The target is 2,3-bisphosphoglycerate-dependent phosphoglycerate mutase from Paracoccaceae.

Target sequence: MTLRLILTRHAKSDWDNPLDSDHSRPLSARGQGAAPRIGRWLADKGYIPQQALVSDATRTRQTWQCIAEMLPNAPEAAFDRYLYLAGPEVLLARLRHATAPSVMLIGHNPGIAEFAARLLPNPMPHPGFAGFPTCATLVAEFDHAAWTEIEFGTARGVDFIVPRELD

Starting minibinder, 66 residues: MSREEARRAFFELQRRLEERGRLEPLEEVFSAYNRIMDGDGEGDLTPEERAELEALLRRFYPEYFR

Structure prediction before any mutation:
Amino acid sequence: MTLRLILTRHAKSDWDNPLDSDHSRPLSARGQGAAPRIGRWLADKGYIPQQALVSDATRTRQTWQCIAEMLPNAPEAAFDRYLYLAGPEVLLARLRHATAPSVMLIGHNPGIAEFAARLLPNPMPHPGFAGFPTCATLVAEFDHAAWTEIEFGTARGVDFIVPRELD
Amino acid sequence: MSREEARRAFFELQRRLEERGRLEPLEEVFSAYNRIMDGDGEGDLTPEERAELEALLRRFYPEYFR
């Protein structure tokens, strides 16, 4: 049994409005351009999530919206406040509650970058992996019967992309 | 300070705050991370960016400088 994680950091944020709280900060125009390209890439590669776990911040919701528009049969996302500002231990715990074989998770740095690094026994050979820039996306797989069994260090890195490679 | 060093410092700062159960400062840390590290550039932080990161470290992880 193979479980697939599609792990994405939200797209570039807009810092122009000083009245925005962090939670409400929206995507920039550049971020709104990058996220659909990631969605198209996922569709072209056949990396189609059946479940989506998304932080409830505005920028992660908007990132999902842009991606989902490019996917065939995109699932409804679960917007989860516990994924907002989550570190790797919380991300693992929330992912263990997933129920579909292919799951997308959209979150925030620095936690999501640390999570990606800890999931794999060896880092992806891509120079952007450690930094996990906005809209970076890791596709990883676990050979477990259920998400409740996943552990750090047990995933296999399948693919990794950053939006500048899609220009 | 290079952007690679800054990224590592931010990761250590987040981990330290989480270990201590200090969730309130994480929003400030995440905001600073995204402002400073969202750029696509290589090289060193600007003096203003470095001052911001060092201020966070002195407030929440002073041991970093030892």

All structures and effects on binding described here were computed, and none has been tested by experiment.

## Variant 1: Glu18Lys

For Glu18Lys, predicted binding was lower than for the starting design, which remained the incumbent. Glu18, on the binder's first helix, had made a hydrogen bond to the backbone of target Gly87. A lysine side chain cannot accept such a bond, which may have mattered, but its modelled placement was too uncertain to show what it did instead.

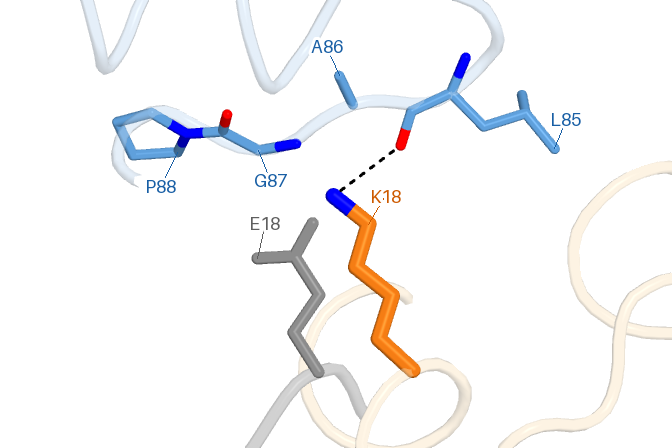
Glu18Lys beside target Leu85, Ala86, Gly87 and Pro88, with the old side chain gray, the new one orange and the target's residues blue. The close-ups each come from a single predicted structure, whose polar contacts are dashed; the description keeps to bonds found in a majority of the models.

## Variant 2: Phe11Asp

Phe11Asp had a predicted affinity similar to the incumbent's and was not kept. Phe11, on the first helix, had rested against target Pro110 and Ala113, whereas aspartate found no stable partner. Binder Arg7, Gln14 and Glu18 also lost contacts, while binder Glu27 gained a hydrogen bond to target Tyr84. That bond may have compensated in part, but the contacts did not fully explain the tolerance.

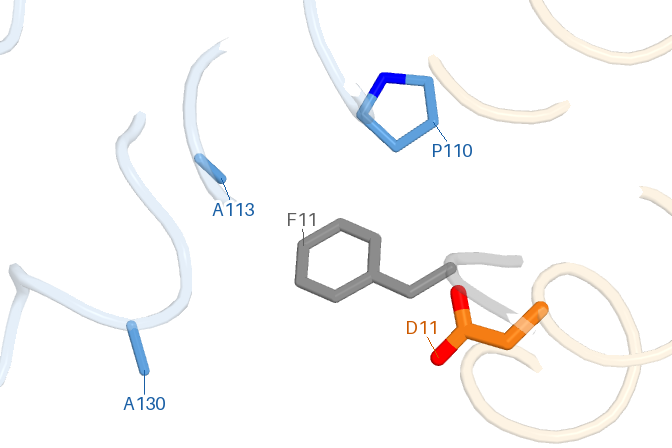
Phe11Asp with target Pro110, Ala113 and Ala130.

## Variant 3: Glu27Ala

According to the structural model, Glu27Ala left binding essentially unaffected, so the incumbent stayed. Glu27, on the binder's second helix, had lain against target Asp22 and hydrogen-bonded to its backbone, bringing like charges together. Alanine only grazed target Asp22, Tyr84 and Leu85. Losing a bond and relieving a repulsion may have roughly cancelled.

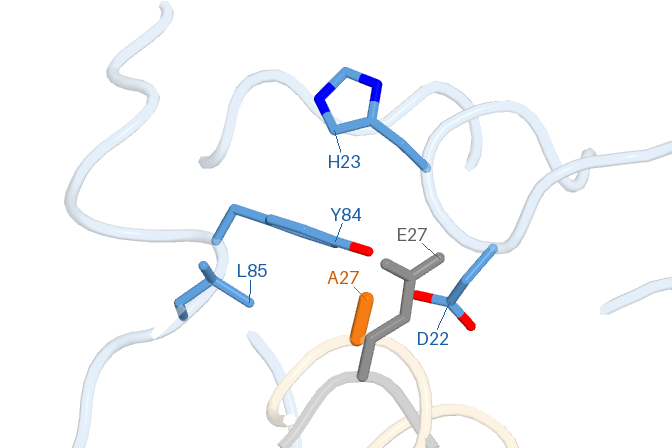
Glu27Ala near target Asp22, His23, Tyr84 and Leu85.

## Variant 4: Gln14Glu

Gln14Glu was predicted to make the binder no better or worse at holding the target, and was set aside. Gln14, on the first helix, had touched target Pro110 and hydrogen-bonded to the backbone of target Gly111. Glutamate has nearly the same shape with an added negative charge, but it could not be placed reliably, so whether it preserved those contacts was unclear.

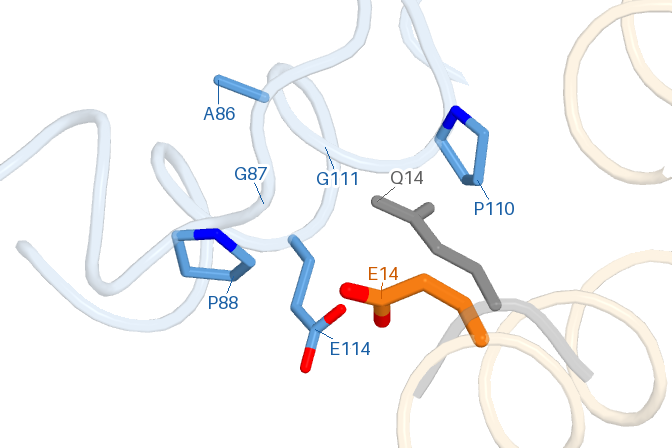
Gln14Glu among target residues including Pro110, Gly111 and Glu114.

## Variant 5: Ser31Ala

For Ser31Ala, computed binding held steady, and the incumbent was unchanged. Both serine and alanine at this second-helix position sat against target Trp15. The edit removed only a hydroxyl, which suggested that this group contributed little here.

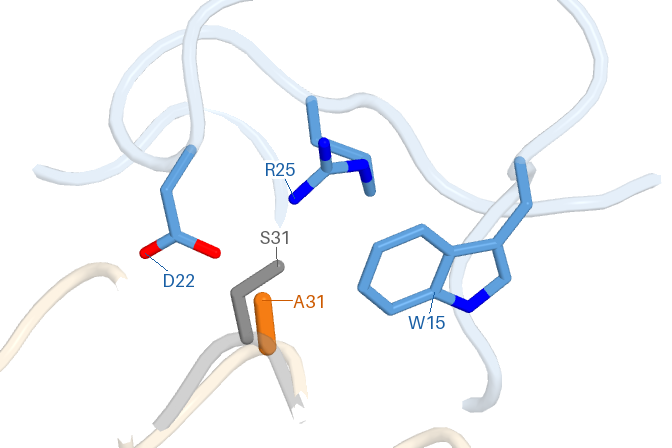
Ser31Ala with target Trp15, Asp22 and Arg25.

## Variant 6: Asn34Asp

Asn34Asp had a far higher predicted affinity and became the incumbent. Asn34, on the second helix, had hydrogen-bonded to target Arg9 and touched target Trp15. Aspartate formed salt bridges with target Arg9 and Arg59, a backbone hydrogen bond with that same Arg9, and a hydrogen bond to target His10. Elsewhere, binder Glu18 lost its bond to target Gly87.

Asparagine and aspartate are almost the same size, so the likely source of the gain was charge: a carboxylate now faced a cluster of basic side chains without needing extra room.

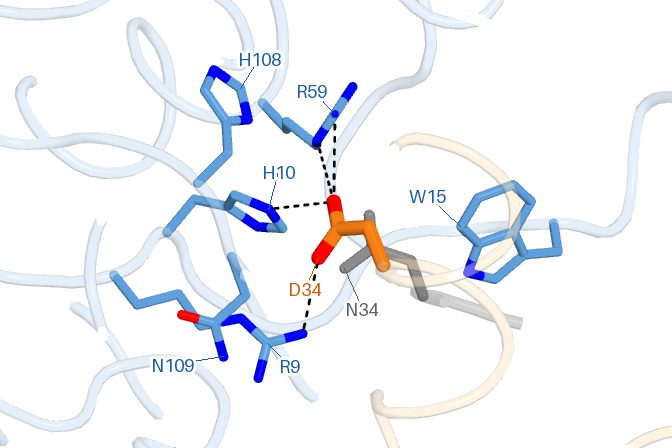
Asn34Asp among target residues including Arg9, His10, Trp15 and Arg59.

## Variant 7: Asp34Leu

In the structural model, Asp34Leu decreased binding, so Asp34 stayed. Leucine leaned on target Trp15 but gave up the polar contacts with target Arg9, His10 and Arg59. Binder Asp38 also traded a salt bridge with target Lys12 for a backbone hydrogen bond. New hydrogen bonds from binder Gln14 and Ser31 apparently did not make up the difference, supporting the idea that this basic site favored a negative charge.

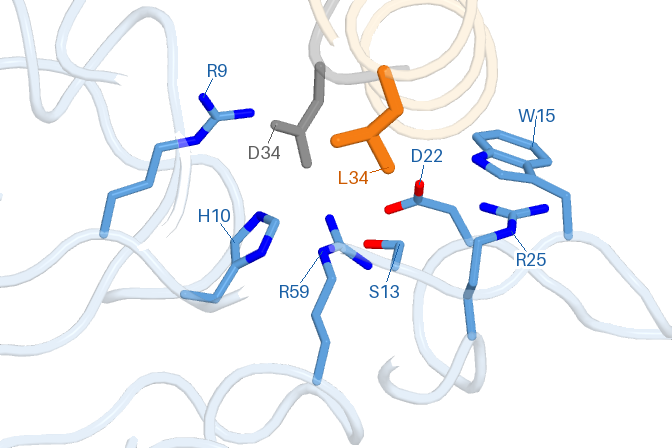
Asp34Leu with target Arg9, His10, Trp15, Arg59 and their neighbours.

## Variant 8: Glu18Leu

According to the prediction, Glu18Leu made the binder better at holding the target, and it was carried forward with Asp34. In the incumbent, Glu18 had lain along target Gly87, Pro88 and Glu89, with a salt bridge to target Arg118. It had also bonded to the backbone of Glu89, close to that residue's negative charge.

Leucine merely brushed target Leu85 and Gly87, but binder Gln14 gained a hydrogen bond to the Leu85 backbone and binder Leu26 came against the same residue. Since lysine had fared poorly here earlier, an uncharged side chain may have helped by letting its neighbours settle.

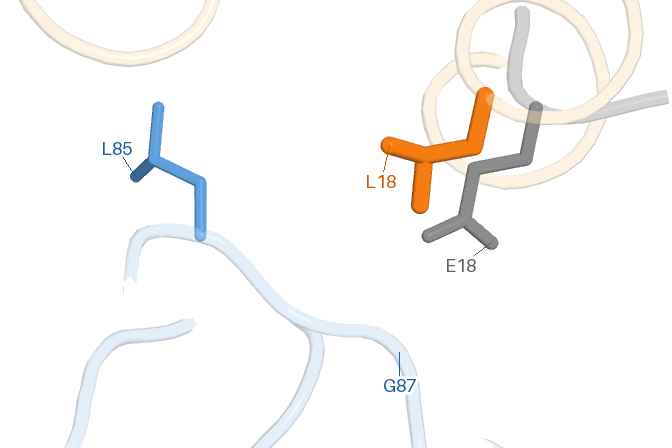
Glu18Leu near target Leu85 and Gly87, with the old binder laid onto the new pose.

## Variant 9: Glu27Lys

For Glu27Lys, predicted binding was far lower, and the edit was dropped. In the incumbent, Glu27 had rested on target Tyr84; the lysine's position could not be established. Attraction to nearby target Asp22 might have seemed plausible, yet charge reversal was costly where alanine had been tolerated in the starting design. The contacts did not reveal why.

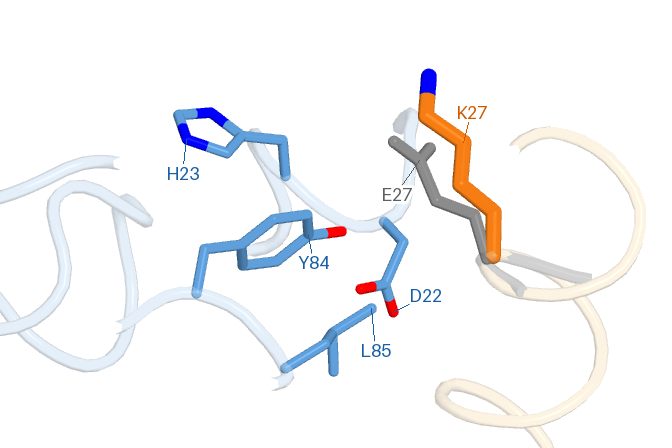
Glu27Lys near target Asp22, His23, Tyr84 and Leu85, with the variant laid onto the earlier design's pose.

## Variant 10: Glu4Arg

Glu4Arg fell far below the incumbent in predicted affinity and was not kept. Neither side chain, near the start of the first helix, made lasting contact with the target. Binder Phe30 and Tyr33 gained contacts, but binder Glu42 lost a salt bridge to target Arg164, and binder Asp34 came close to the like charge of target Asp22. A shifted pose or the more positive overall charge could have been responsible, though no direct contact explained the loss.

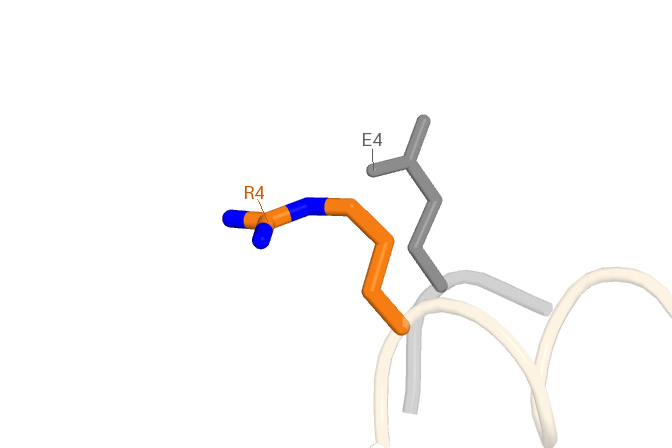
Glu4Arg, with no target residue close enough to be drawn.

## Variant 11: Arg35Leu

According to the structural model, Arg35Leu greatly decreased binding, leaving the incumbent in place. Leucine touched target Trp15 from the second helix, as arginine had. Elsewhere, binder Phe30 gained contact with target Leu85, but binder Arg7 left target Gly131 and binder Gln14 lost its bond to Leu85. Binder Asp38 exchanged its salt bridge with target Lys12 for a backbone hydrogen bond. Simply touching the tryptophan was apparently not enough.

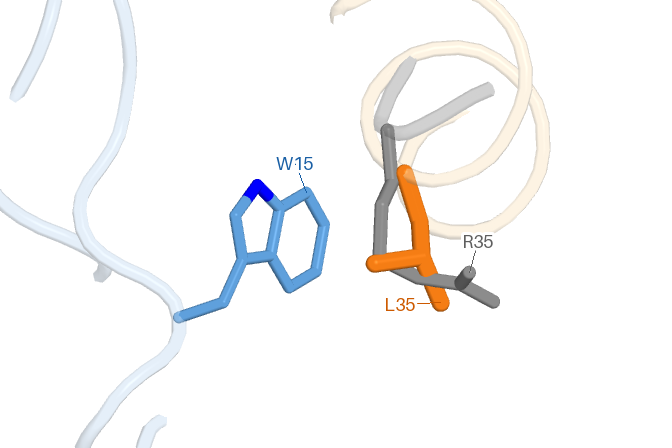
Arg35Leu beside target Trp15.

## Variant 12: Arg35Glu

Arg35Glu was predicted to make the binder much worse at holding the target, so Arg35 stayed. Arginine had lain against target Trp15, while glutamate had no dependable placement. Arginine's flat, positive end can interact favorably with an aromatic ring, and neither leucine nor glutamate offers that. This explanation fitted both edits but remained an inference.

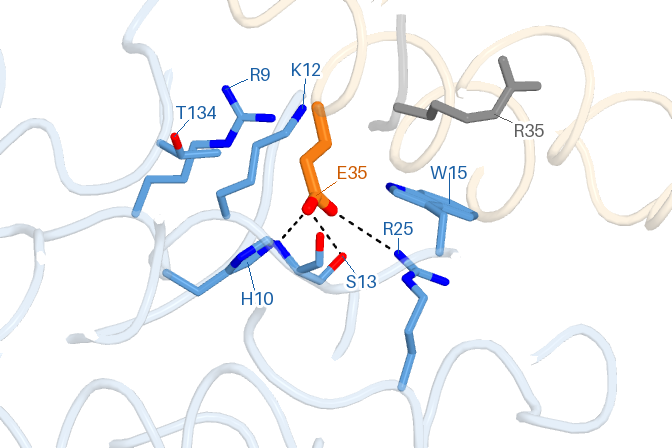
Arg35Glu with target residues including Lys12, Trp15 and Arg25.

## Variant 13: Gln14His

For Gln14His, predicted binding was higher, and His14 joined Leu18 and Asp34 in the incumbent. Glutamine had touched target Pro110 and bonded to the backbone of target Leu85. Histidine kept the proline contact and hydrogen-bonded to target Glu114 instead. Its ring may have suited this spot by offering both a flat face and a polar nitrogen.

Nearby, binder Glu27 moved from target Tyr84 to Asp22 and Leu85, and binder Phe30 replaced binder Leu26 against Leu85. Binder Asp38 lost its salt bridge to target Lys12, suggesting that this bridge was dispensable.

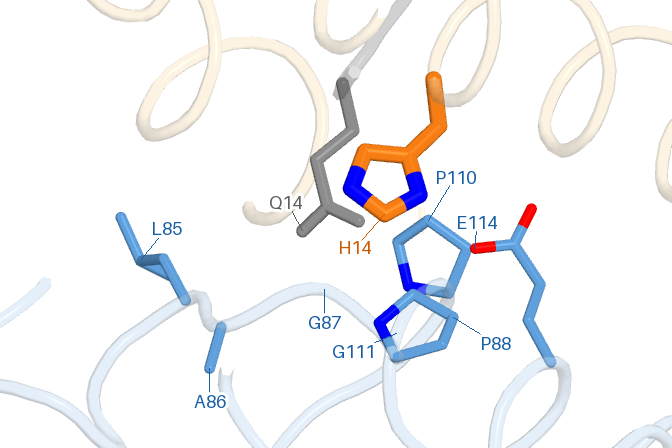
Gln14His among target residues including Leu85, Pro110 and Glu114.

## Variant 14: Arg16Tyr

Arg16Tyr was similar to the incumbent in computed affinity and was not adopted. Neither residue at this first-helix position consistently reached the target, which probably explained the indifference. Binder Asp38 lost contact with target Thr134 at no evident cost.

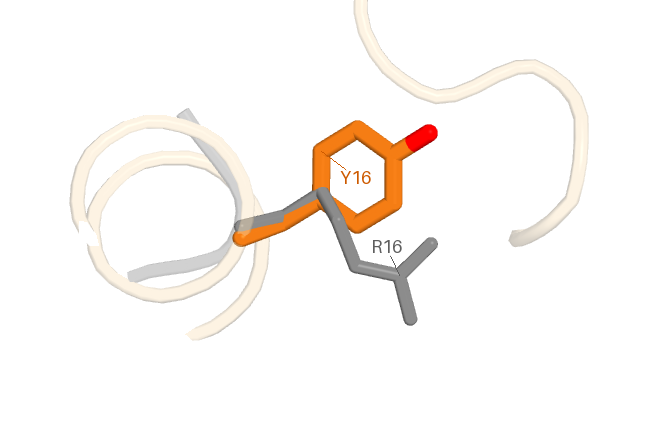
Arg16Tyr, with no target residue near enough to be shown.

## Variant 15: Tyr33Ile

In the structural model, Tyr33Ile sharply decreased binding, and the incumbent stood. Tyr33, on the second helix, had lain against target Asn109 and Pro110. Isoleucine is shorter, branched and not aromatic, so it may have failed to cover that surface, although its placement was too uncertain to confirm this.

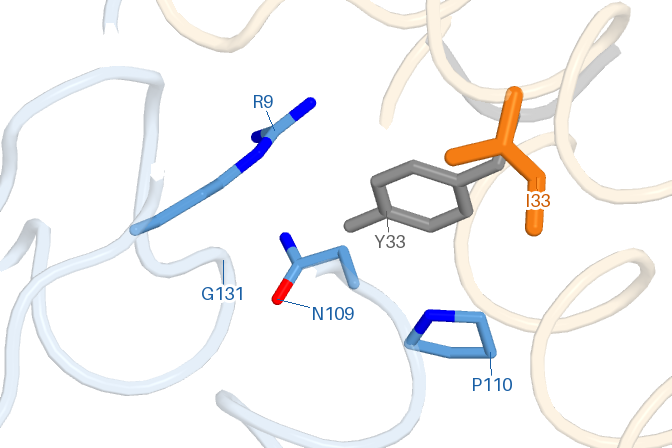
Tyr33Ile with target Arg9, Asn109, Pro110 and Gly131.

## Variant 16: Arg7Lys

According to the prediction, Arg7Lys made the binder worse at holding the target, and it was not kept. Arg7, on the first helix, had spanned target Ala130 and Gly131, whereas lysine touched only Gly131. Binder Phe30 also lost contact with target Gly111. With the charge conserved, arginine's longer reach and broader tip were the likely difference.

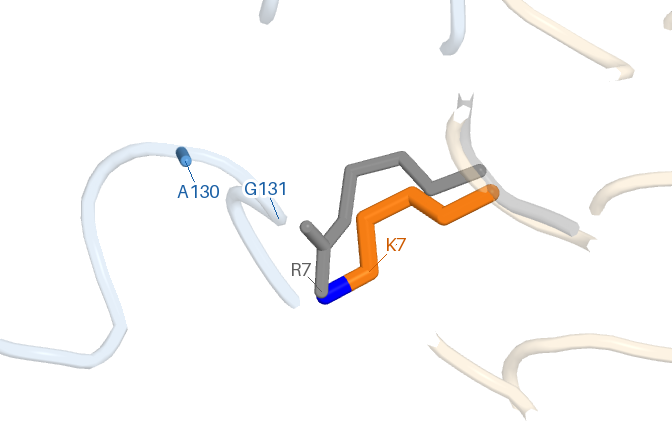
Arg7Lys beside target Ala130 and Gly131.

## Variant 17: Tyr33Phe

For Tyr33Phe, predicted binding was far lower, so Tyr33 was retained. Phenylalanine still touched target Asn109 but no longer Pro110, and binder Phe30 lost contact with target Gly111. Both replacements at position 33 lacked tyrosine's hydroxyl, which may have helped position the ring. Tyr33 had hydrogen-bonded to Asn109 in the starting design but not in the incumbent, so a lost bond could not be assumed.

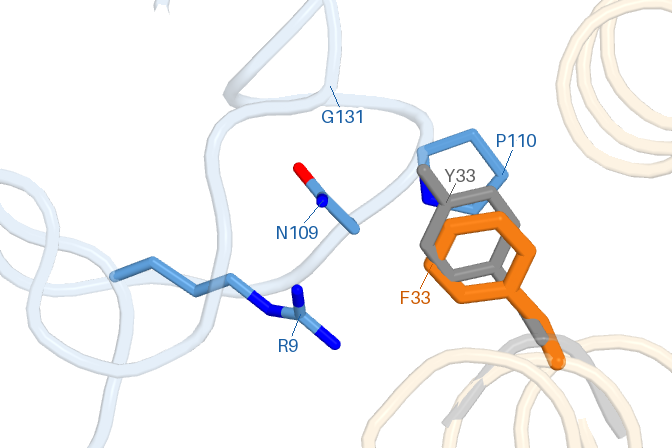
Tyr33Phe with target Arg9, Asn109, Pro110 and Gly131.

## The final design

The best design overall was variant 13, carrying Gln14His + Glu18Leu + Asn34Asp. Its predicted binding was far better than the starting design's, and its interface was modelled with confidence.

Final sequence: MSREEARRAFFELHRRLLERGRLEPLEEVFSAYDRIMDGDGEGDLTPEERAELEALLRRFYPEYFR

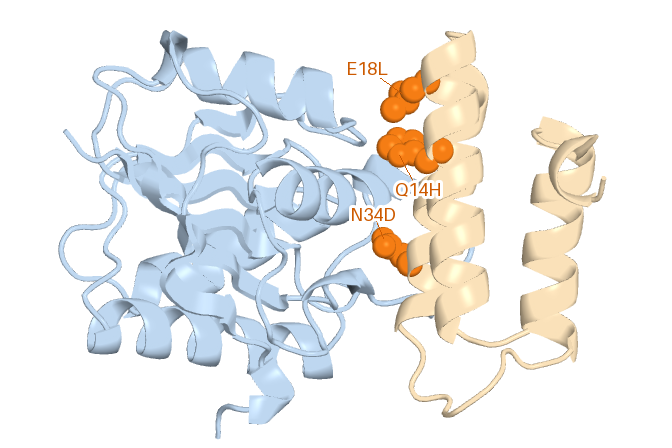
The whole final complex, with the target pale blue, the binder pale orange and the side chains of Gln14His + Glu18Leu + Asn34Asp as orange spheres.

## What the target wants from a binder

The predictions favored acidic side chains facing the target's basic residues, above all aspartate at binder position 34, against target Arg9, His10 and Arg59. Binder Asp38 and Asp40 added salt bridges to target Arg9 and Arg30 respectively, though neither was edited.

Around target Pro110, the favored design placed rings: tyrosine at 33, histidine at 14, which also reached target Glu114, and the untested Phe30. Binder Phe11 lay there too, but had been replaceable in the starting design. The predictions also preferred arginine at 35 against target Trp15, arginine at 7 across target Ala130 and Gly131, and uncharged leucine at 18.

They argued against lysine at binder positions 18 and 27, arginine at 4, leucine at 34, and leucine or glutamate at 35. Even the conservative edits Arg7Lys and Tyr33Phe lowered predicted binding, so keeping only the charge or only the ring was not enough at those positions.